# Designing a nanobody against a Nocardia carrier domain

The target was a carrier domain-containing protein from Nocardia arthritidis.

Target sequence: MVLMNTENVSAESIADNLEARVRRIGQIDANEIEFNRSVHLFEMGYLDSMGAVRLIEFIEGTYCLKLSEEQLNDSTFRSINGMARIVANILSQRNVA

Starting nanobody, numbered sequentially along its chain: QVQLQESGGGLVQAGGSLRLSCTASGRTSSSFLSGWFRQAPGKEREFVATVLGALGITDYADSVKGRFTISRDNAKNTVYLQMNSLKPEDTAVYYCAALPIGRFLSLGEEEYWGQGTQVTVSS

Backbone model:
């Protein structure tokens, strides 16, 4: 299969990618029981401001998109699940044409 | 280009307070990591505080945590550093910086820096 169909990129598959990257950036142990996809990454201290920059760069590079100020200000853009939904929405709108 | 203009430095007694301002002109966005760095005589420039604009995420060096507060007024394109409980070891030239983030940040892309403002804390 030589075609990539971005219509099949789900919020769950995006969340998989984001979790792996967040764990790497924040050096989060597999045994960390407080960490999950719904926690506020910054209030919980899993990522600092440079970690956020690295994660935004990863998102924009991986999915070939630019996050807007409105999307970055969105209150749900603070957890893996919230970020995944925002990214999935961007990708779905890109394919509607 | 982004141009950064700092103000608010000066001489203050230990235990006192100062508020530094950094106003950006030109194209600005929440895609910048904004911050303050300082350089004391004979030392390398060191991190003080950052704020990631849109997310409002702040970080501080351990040496200033609890005493300094960074904030951003998006309407004025201005980043502030409120410095309380100042100590003689806080004496330095303070530099405002803006670092682009996202796909625009590549090898060779320039950070933007202010000219520096002197903060002197007398004992």
């Amino acid at each position: 299969m030589v075609l990539m169909n971005t219509e099949n990129v789900s919020a769950e598959s995006i969340a998989d990618n984001l979790e792996a990257r967040v764990r790497r950036i924040g050096q989060i142990d597999a045994n960390e029981i407080e960490f999950n996809r719904s926690v506020h990454l910054f209030e919980m201290g899993y990522l600092d401001s440079m970690g956020a920059v690295r994660l935004i760069e990863f998102i924009e590079g991986t999915y070939c998109l630019k996050l807007s100020e409105e999307q970055l200000n969105d209150s749900t853009f603070r957890s893996i699940n919230g970020m995944a939904r925002i990214v999935a929405n961007i990708l779905s709108q890109r394919n509607v044409a | 280009q982004v141009q950064l203009q700092e103000s608010g430095g000066g001489l203050v007694q230990a235990g006192g307070s100062l508020r530094l301002s950094c106003t950006a002109s030109g194209r600005t966005s929440s895609s910048f990591l904004s911050g303050w760095f300082r350089q004391a005589p004979g030392k390398e420039r060191e991190f003080v505080a950052t704020v990631l604009g849109a997310l409002g995420i702040t970080d501080y060096a351990d040496s200033v945590k609890g005493r300094f507060t960074i904030s951003r007024d998006n309407a004025k394109n201005t980043v502030y550093l409120q410095m309380n409980s100042l100590k003689p070891e806080d004496t330095a030239v303070y530099y405002c910086a803006a670092l682009p983030i996202g796909r625009f940040l590549s090898l060779g892309e320039e950070e933007y820096w202010g000219q520096g403002t002197q903060v002197t804390v007398s004992s």

All structures and outcomes described here came from model predictions, and none from experiment.

## Across the three binding loops

The first variant, with S31D in CDR1, D59H in CDR2 and F104L in CDR3, was predicted to bind less tightly than the starting design. Neither could be placed reliably on the target, so no contact explained the difference. The starting design remained the current lead.

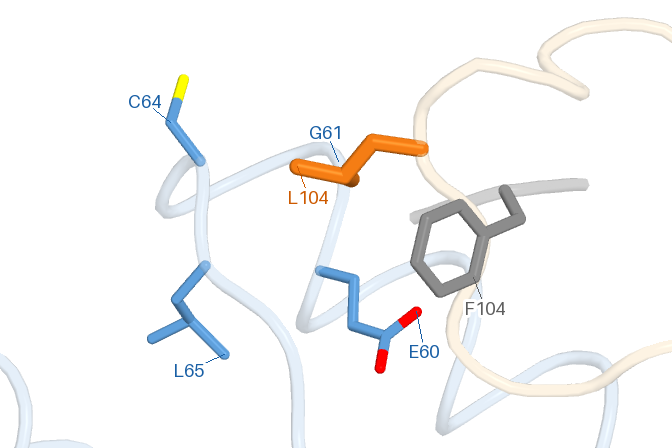
F104L near target Glu60, Cys64 and Leu65, with the old binder laid onto the new pose; close-ups show old side chains gray, new ones orange and target residues blue. Throughout, dashed lines are the polar contacts of just the one model drawn; the text follows the consensus of the predictions, so the two can differ.

With L33I in CDR1 and I57T in CDR2, the current lead was expected to remain the better binder. The first swap moved a side-chain branch closer to the backbone, and the second made a hydrophobic position smaller and more polar. The binding geometry stayed uncertain.

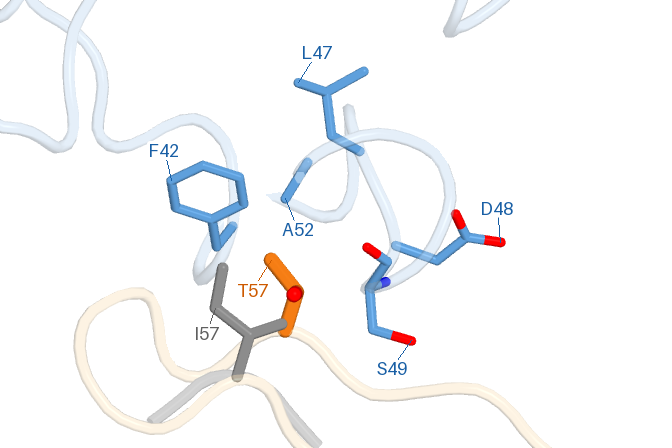
I57T near target Phe42, Asp48 and Ser49.

The binder was next modified through A54F in CDR2 and I101S in CDR3, and its predicted affinity held roughly steady. One loop gained hydrophobic bulk while the other lost it, but no dependable pose emerged, and neither swap was kept.

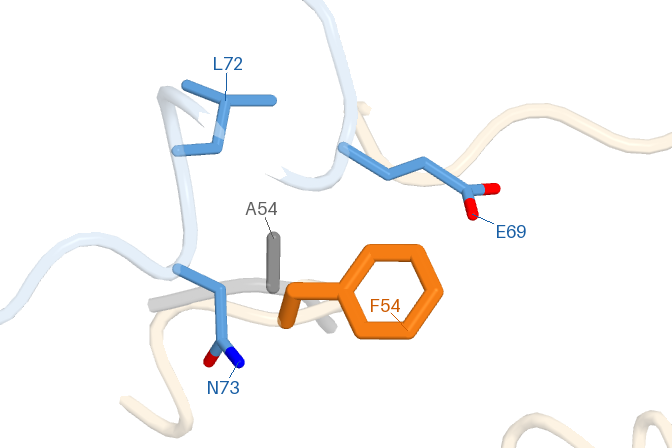
A54F near target Glu69, Leu72 and Asn73.

As a result of I57Y, D59R and I101W, computed affinity decreased. These swaps introduced two large aromatic side chains and reversed a charge. With the pose unresolved, the loss could not be traced to any one of them.

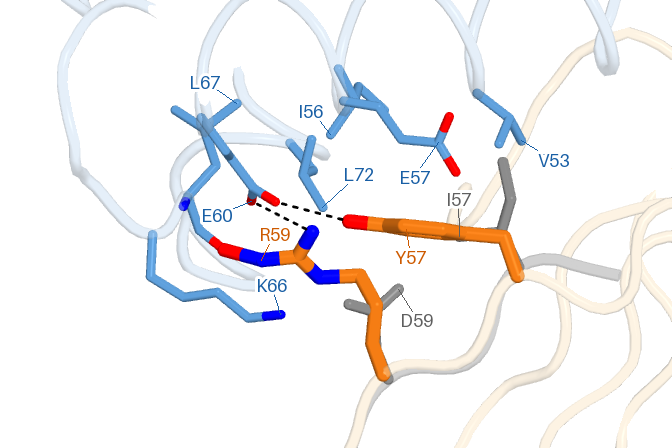
D59R and I57Y near target Ile56, Glu57, Glu60 and Lys66, with the old binder laid onto the new pose.

The variant with D59V and I101K was modelled as a worse binder than the current lead. It removed a negative charge from CDR2 and added a positive one to CDR3, again without a trustworthy placement.

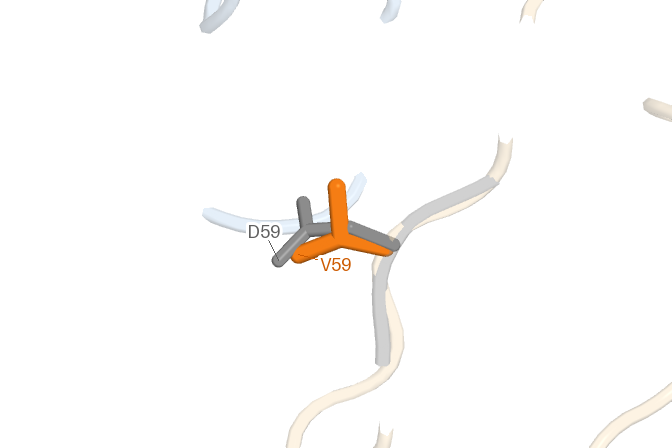
D59V, with the old binder laid onto the new pose and no target residue near enough to draw.

The S30D and D59R variant was expected to bind less tightly. CDR1 gained an acid and CDR2 exchanged one for arginine. Every variant that replaced the binder's Asp59 had fared worse, though always with other swaps and without reliable contacts.

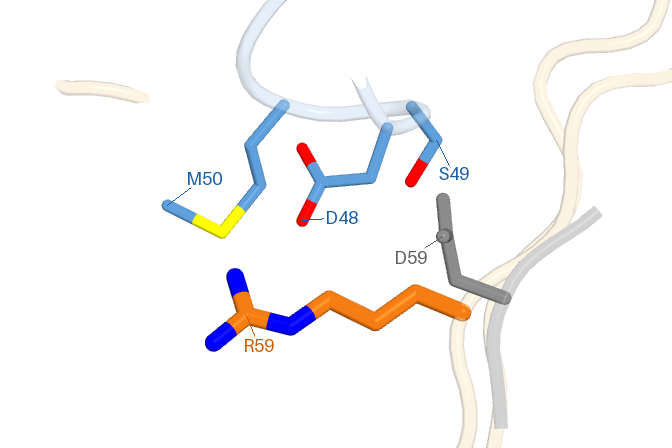
D59R near target Asp48, Ser49 and Met50.

With I57W and L105P in place, the current lead was roughly matched in predicted binding. Tryptophan enlarged a CDR2 side chain and proline constrained the CDR3 backbone, but the pose remained unsettled and the lead was unchanged.

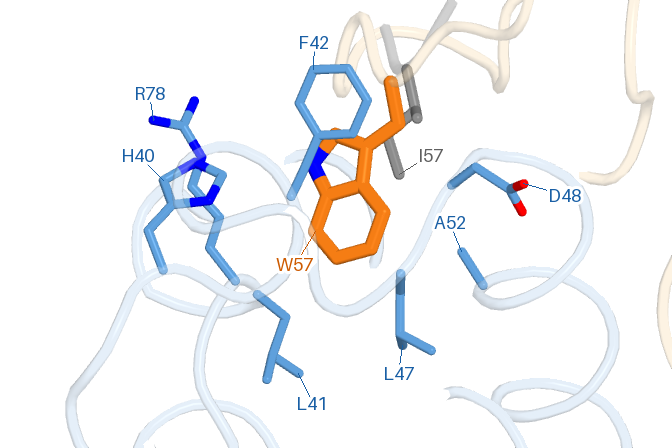
I57W near target His40, Phe42, Asp48 and Arg78.

## CDR1 and its partner loops

Through L33M, L52T and G102Y, one swap in each loop, the binder's modelled affinity fell. Two leucines gave way to a more flexible and a more polar residue, while a glycine gained a ring. No credible interface was available to explain the result.

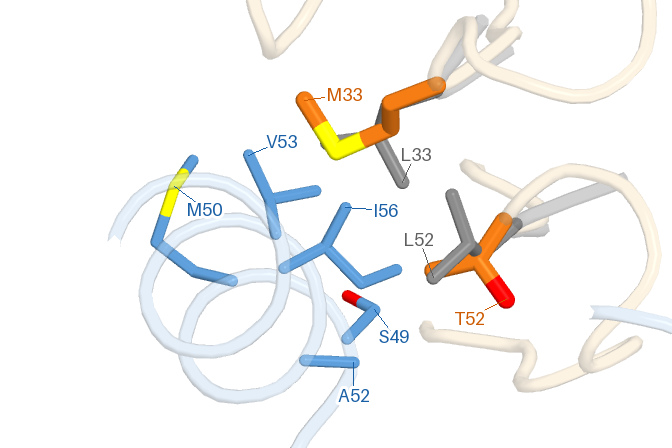
L33M and L52T near target Ser49, Met50, Val53 and Ile56.

Following L33E and I57N, predicted affinity decreased. Both replaced hydrophobic side chains with ones that are costly to bury. That may have mattered, although the uncertain pose could not confirm it.

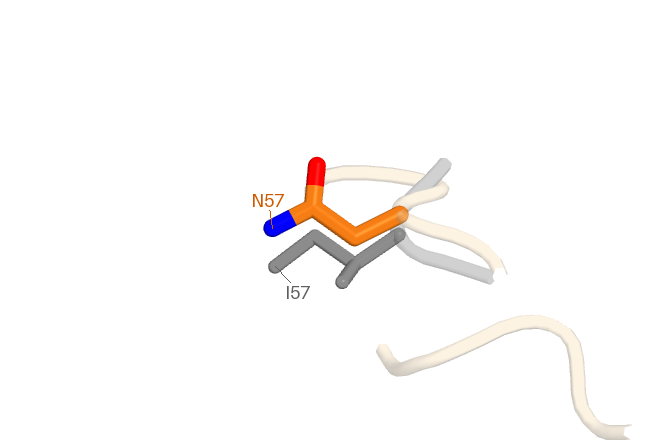
I57N, with the old binder laid onto the new pose and no target residue within drawing range.

The S30P and L55A variant was computed to be a worse binder. Proline removed a hydroxyl and a backbone hydrogen-bond donor from CDR1, and alanine shortened a CDR2 side chain. The placement was still ambiguous.

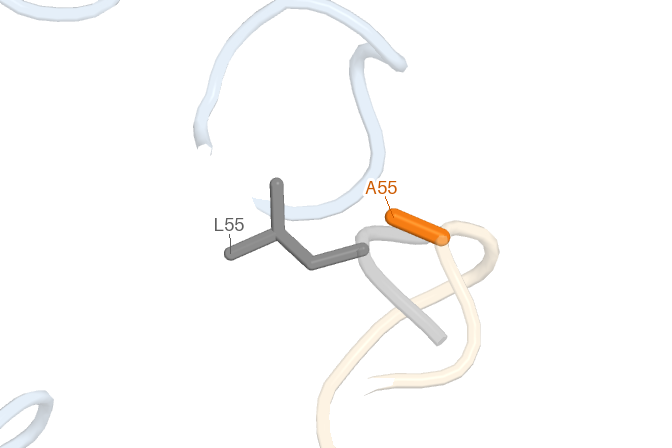
L55A, with the old binder laid onto the new pose and no target residue close enough to show.

The S31E and L55Y variant was predicted to hold the target less tightly. Like the earlier S31D, it put an acid at binder position 31, but a companion swap and an unreliable pose left the cause open.

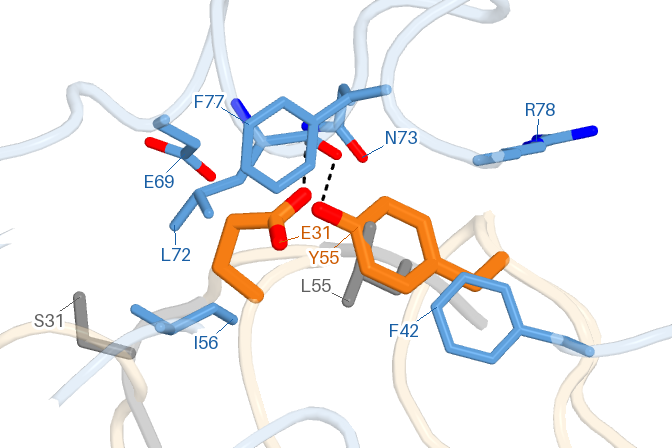
L55Y and S31E near target Phe42, Glu69, Leu72 and Phe77.

With S31T in CDR1 and S106G in CDR3, the current lead was outperformed in predicted binding, and both swaps were carried forward. A credible pose appeared for the first time. The binder's Thr31 rested against the target's helical Glu69 and Leu72, where its extra methyl group plausibly helped packing. Gly106 made no lasting contact but may have altered the loop's shape, so neither swap could take sole credit.

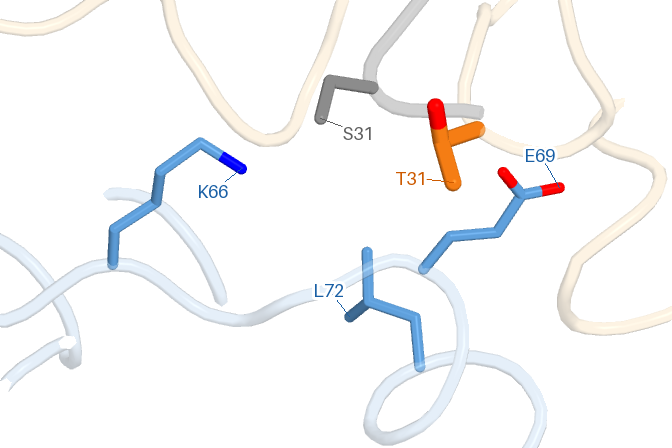
S31T near target Lys66, Glu69 and Leu72.

The binder then received S29D in CDR1 and L99R in CDR3, and its expected affinity rose, making this the current lead. The binder's Leu99 had only grazed target Val53, whereas Arg99 formed a salt bridge with target Glu57. Binder Ser29 had brushed target Glu69, and Asp29 packed against it, bringing two negative charges close together. The salt bridge may have outweighed that repulsion, though the swaps were not tested apart. In CDR2, Leu55 also shifted its packing from target Arg78 to Phe77.

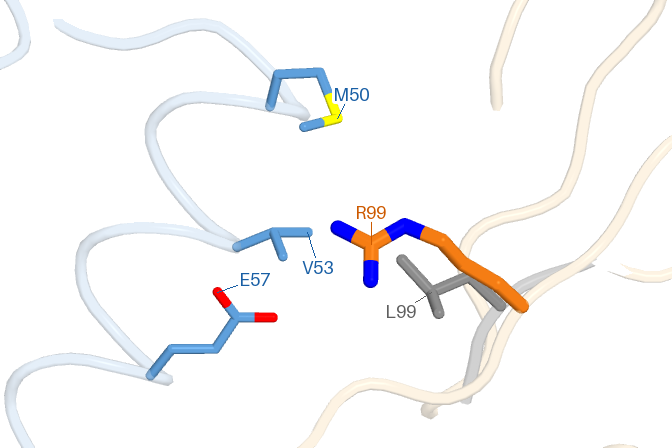
L99R near target Met50, Val53 and Glu57.

## CDR3 and its neighbours

As a result of S30G and G102R, modelled affinity decreased, and both were discarded. The binder's Gly102 had lightly touched target Glu57, Glu60 and Lys66. Arg102 packed against Glu60, formed a salt bridge with it and hydrogen-bonded to the backbone of target Leu67. In CDR1, however, Gly30 kept only the backbone hydrogen bond to target Glu69, losing the one from the serine hydroxyl. That loss, or the cost of accommodating a long arginine, may have outweighed the new contacts.

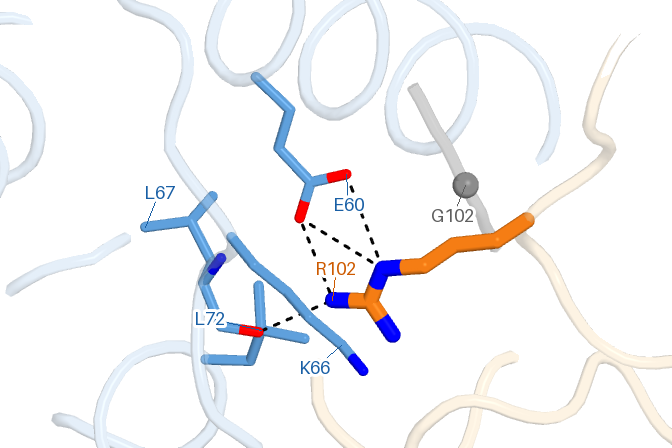
G102R near target Glu60, Lys66, Leu67 and Leu72.

The variant with G53A, I101V and F104E was predicted to be a better binder and became the current lead. The binder's Phe104 had made no persistent contact, while Glu104 formed a salt bridge with Lys66 in a target loop. Binder Val101 preserved the isoleucine's packing on target Val53 and Ile56 and its backbone hydrogen bond to Lys66. Binder Ala53, like the glycine before it, only skimmed target Asn73, and Leu55 gained packing on target Leu72. The new charge pair was a plausible contributor, but it was not isolated.

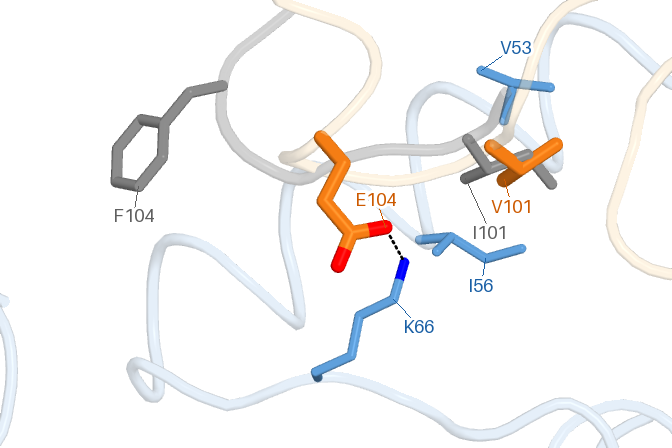
I101V and F104E near target Val53, Ile56 and Lys66.

The L33T and I57V variant was expected to bind far less tightly, and the lead stood. The binder's Leu33 had packed on target Val53, and its Ile57 on target Phe42 and Ser49. With both shortened, the complex no longer had a reliable pose. This suggested that at least one of these hydrophobic contacts anchored the binder, and that even conservative trimming could be costly.

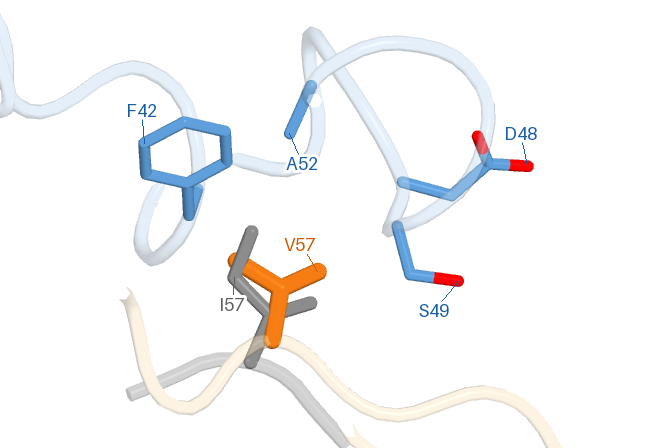
I57V near target Phe42, Asp48, Ser49 and Ala52.

With G102S and L107G, both in CDR3, the current lead was surpassed in computed binding, and both were kept. Where glycine had made only glancing contacts, the binder's Ser102 hydrogen-bonded to target Glu60 and packed on Lys66. A small hydroxyl thus seemed to suit this charged edge. Position 107 had no consistent contact before or after, though an indirect effect was possible. The gain came despite losing binder Leu55's packing on target Leu72 and binder Val101's backbone hydrogen bond to target Lys66.

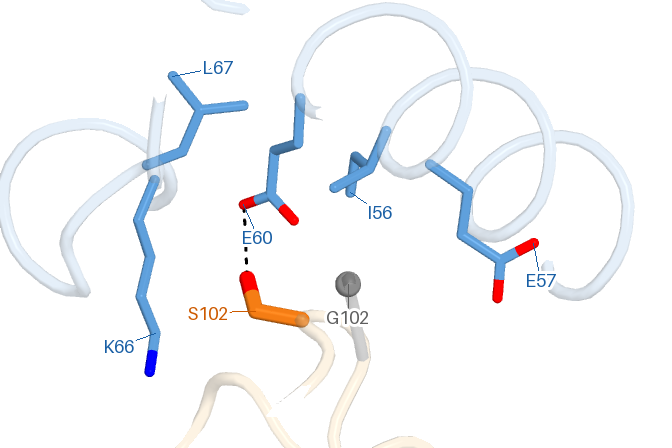
G102S near target Glu57, Glu60, Lys66 and Leu67.

## The interface as a whole

That last variant was the best overall, carrying S29D, S31T, G53A, L99R, I101V, G102S, F104E, S106G and L107G. It was predicted to bind far better than the starting design, with moderate confidence in the interface.

Final sequence: QVQLQESGGGLVQAGGSLRLSCTASGRTDSTFLSGWFRQAPGKEREFVATVLAALGITDYADSVKGRFTISRDNAKNTVYLQMNSLKPEDTAVYYCAARPVSRELGGGEEEYWGQGTQVTVSS

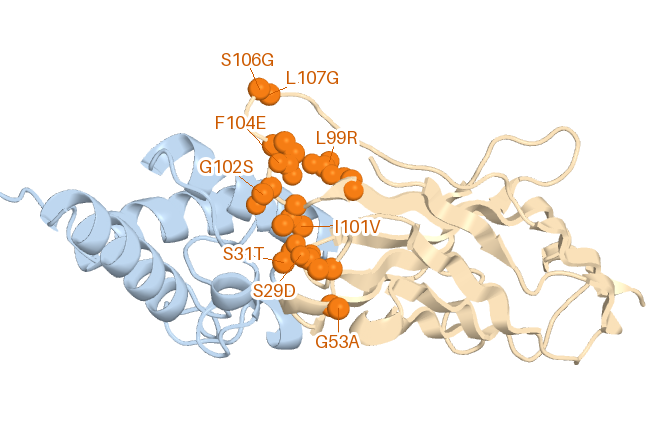
The final complex, with the target pale blue, the binder pale orange and side chains that differ from the start as orange spheres.

The predictions favored hydrophobic side chains over the target's nonpolar surface. The binder's Leu33 and Val101 covered target Val53, with Val101 also reaching Ile56. Binder Leu55 and Ile57 met target Phe42, with Leu55 extending to Phe77, while binder Thr31 and Ala54 lay against target Leu72.

Around these, the predictions favored complementary charges and small hydroxyls. Binder Arg99 paired with target Glu57, and binder Glu104 with target Lys66. Hydrogen bonds linked binder Ser30 to target Glu69 and Asn73, binder Ser102 to target Glu60, and binder Thr50 and Asp59 to target Ser49. The binder's Asp29 and Asp59 sat near the target's acidic Glu69 and Asp48, respectively, so like charges appeared tolerable there without being shown to help.

The predictions argued against shortening binder Leu33 and Ile57 together, removing the Ser30 hydroxyl, replacing Asp59, or putting acids at position 31 or bulky residues at 102. Each of these cautions came from combined swaps, and several from variants with no dependable pose, so they were tentative guides to what this target preferred.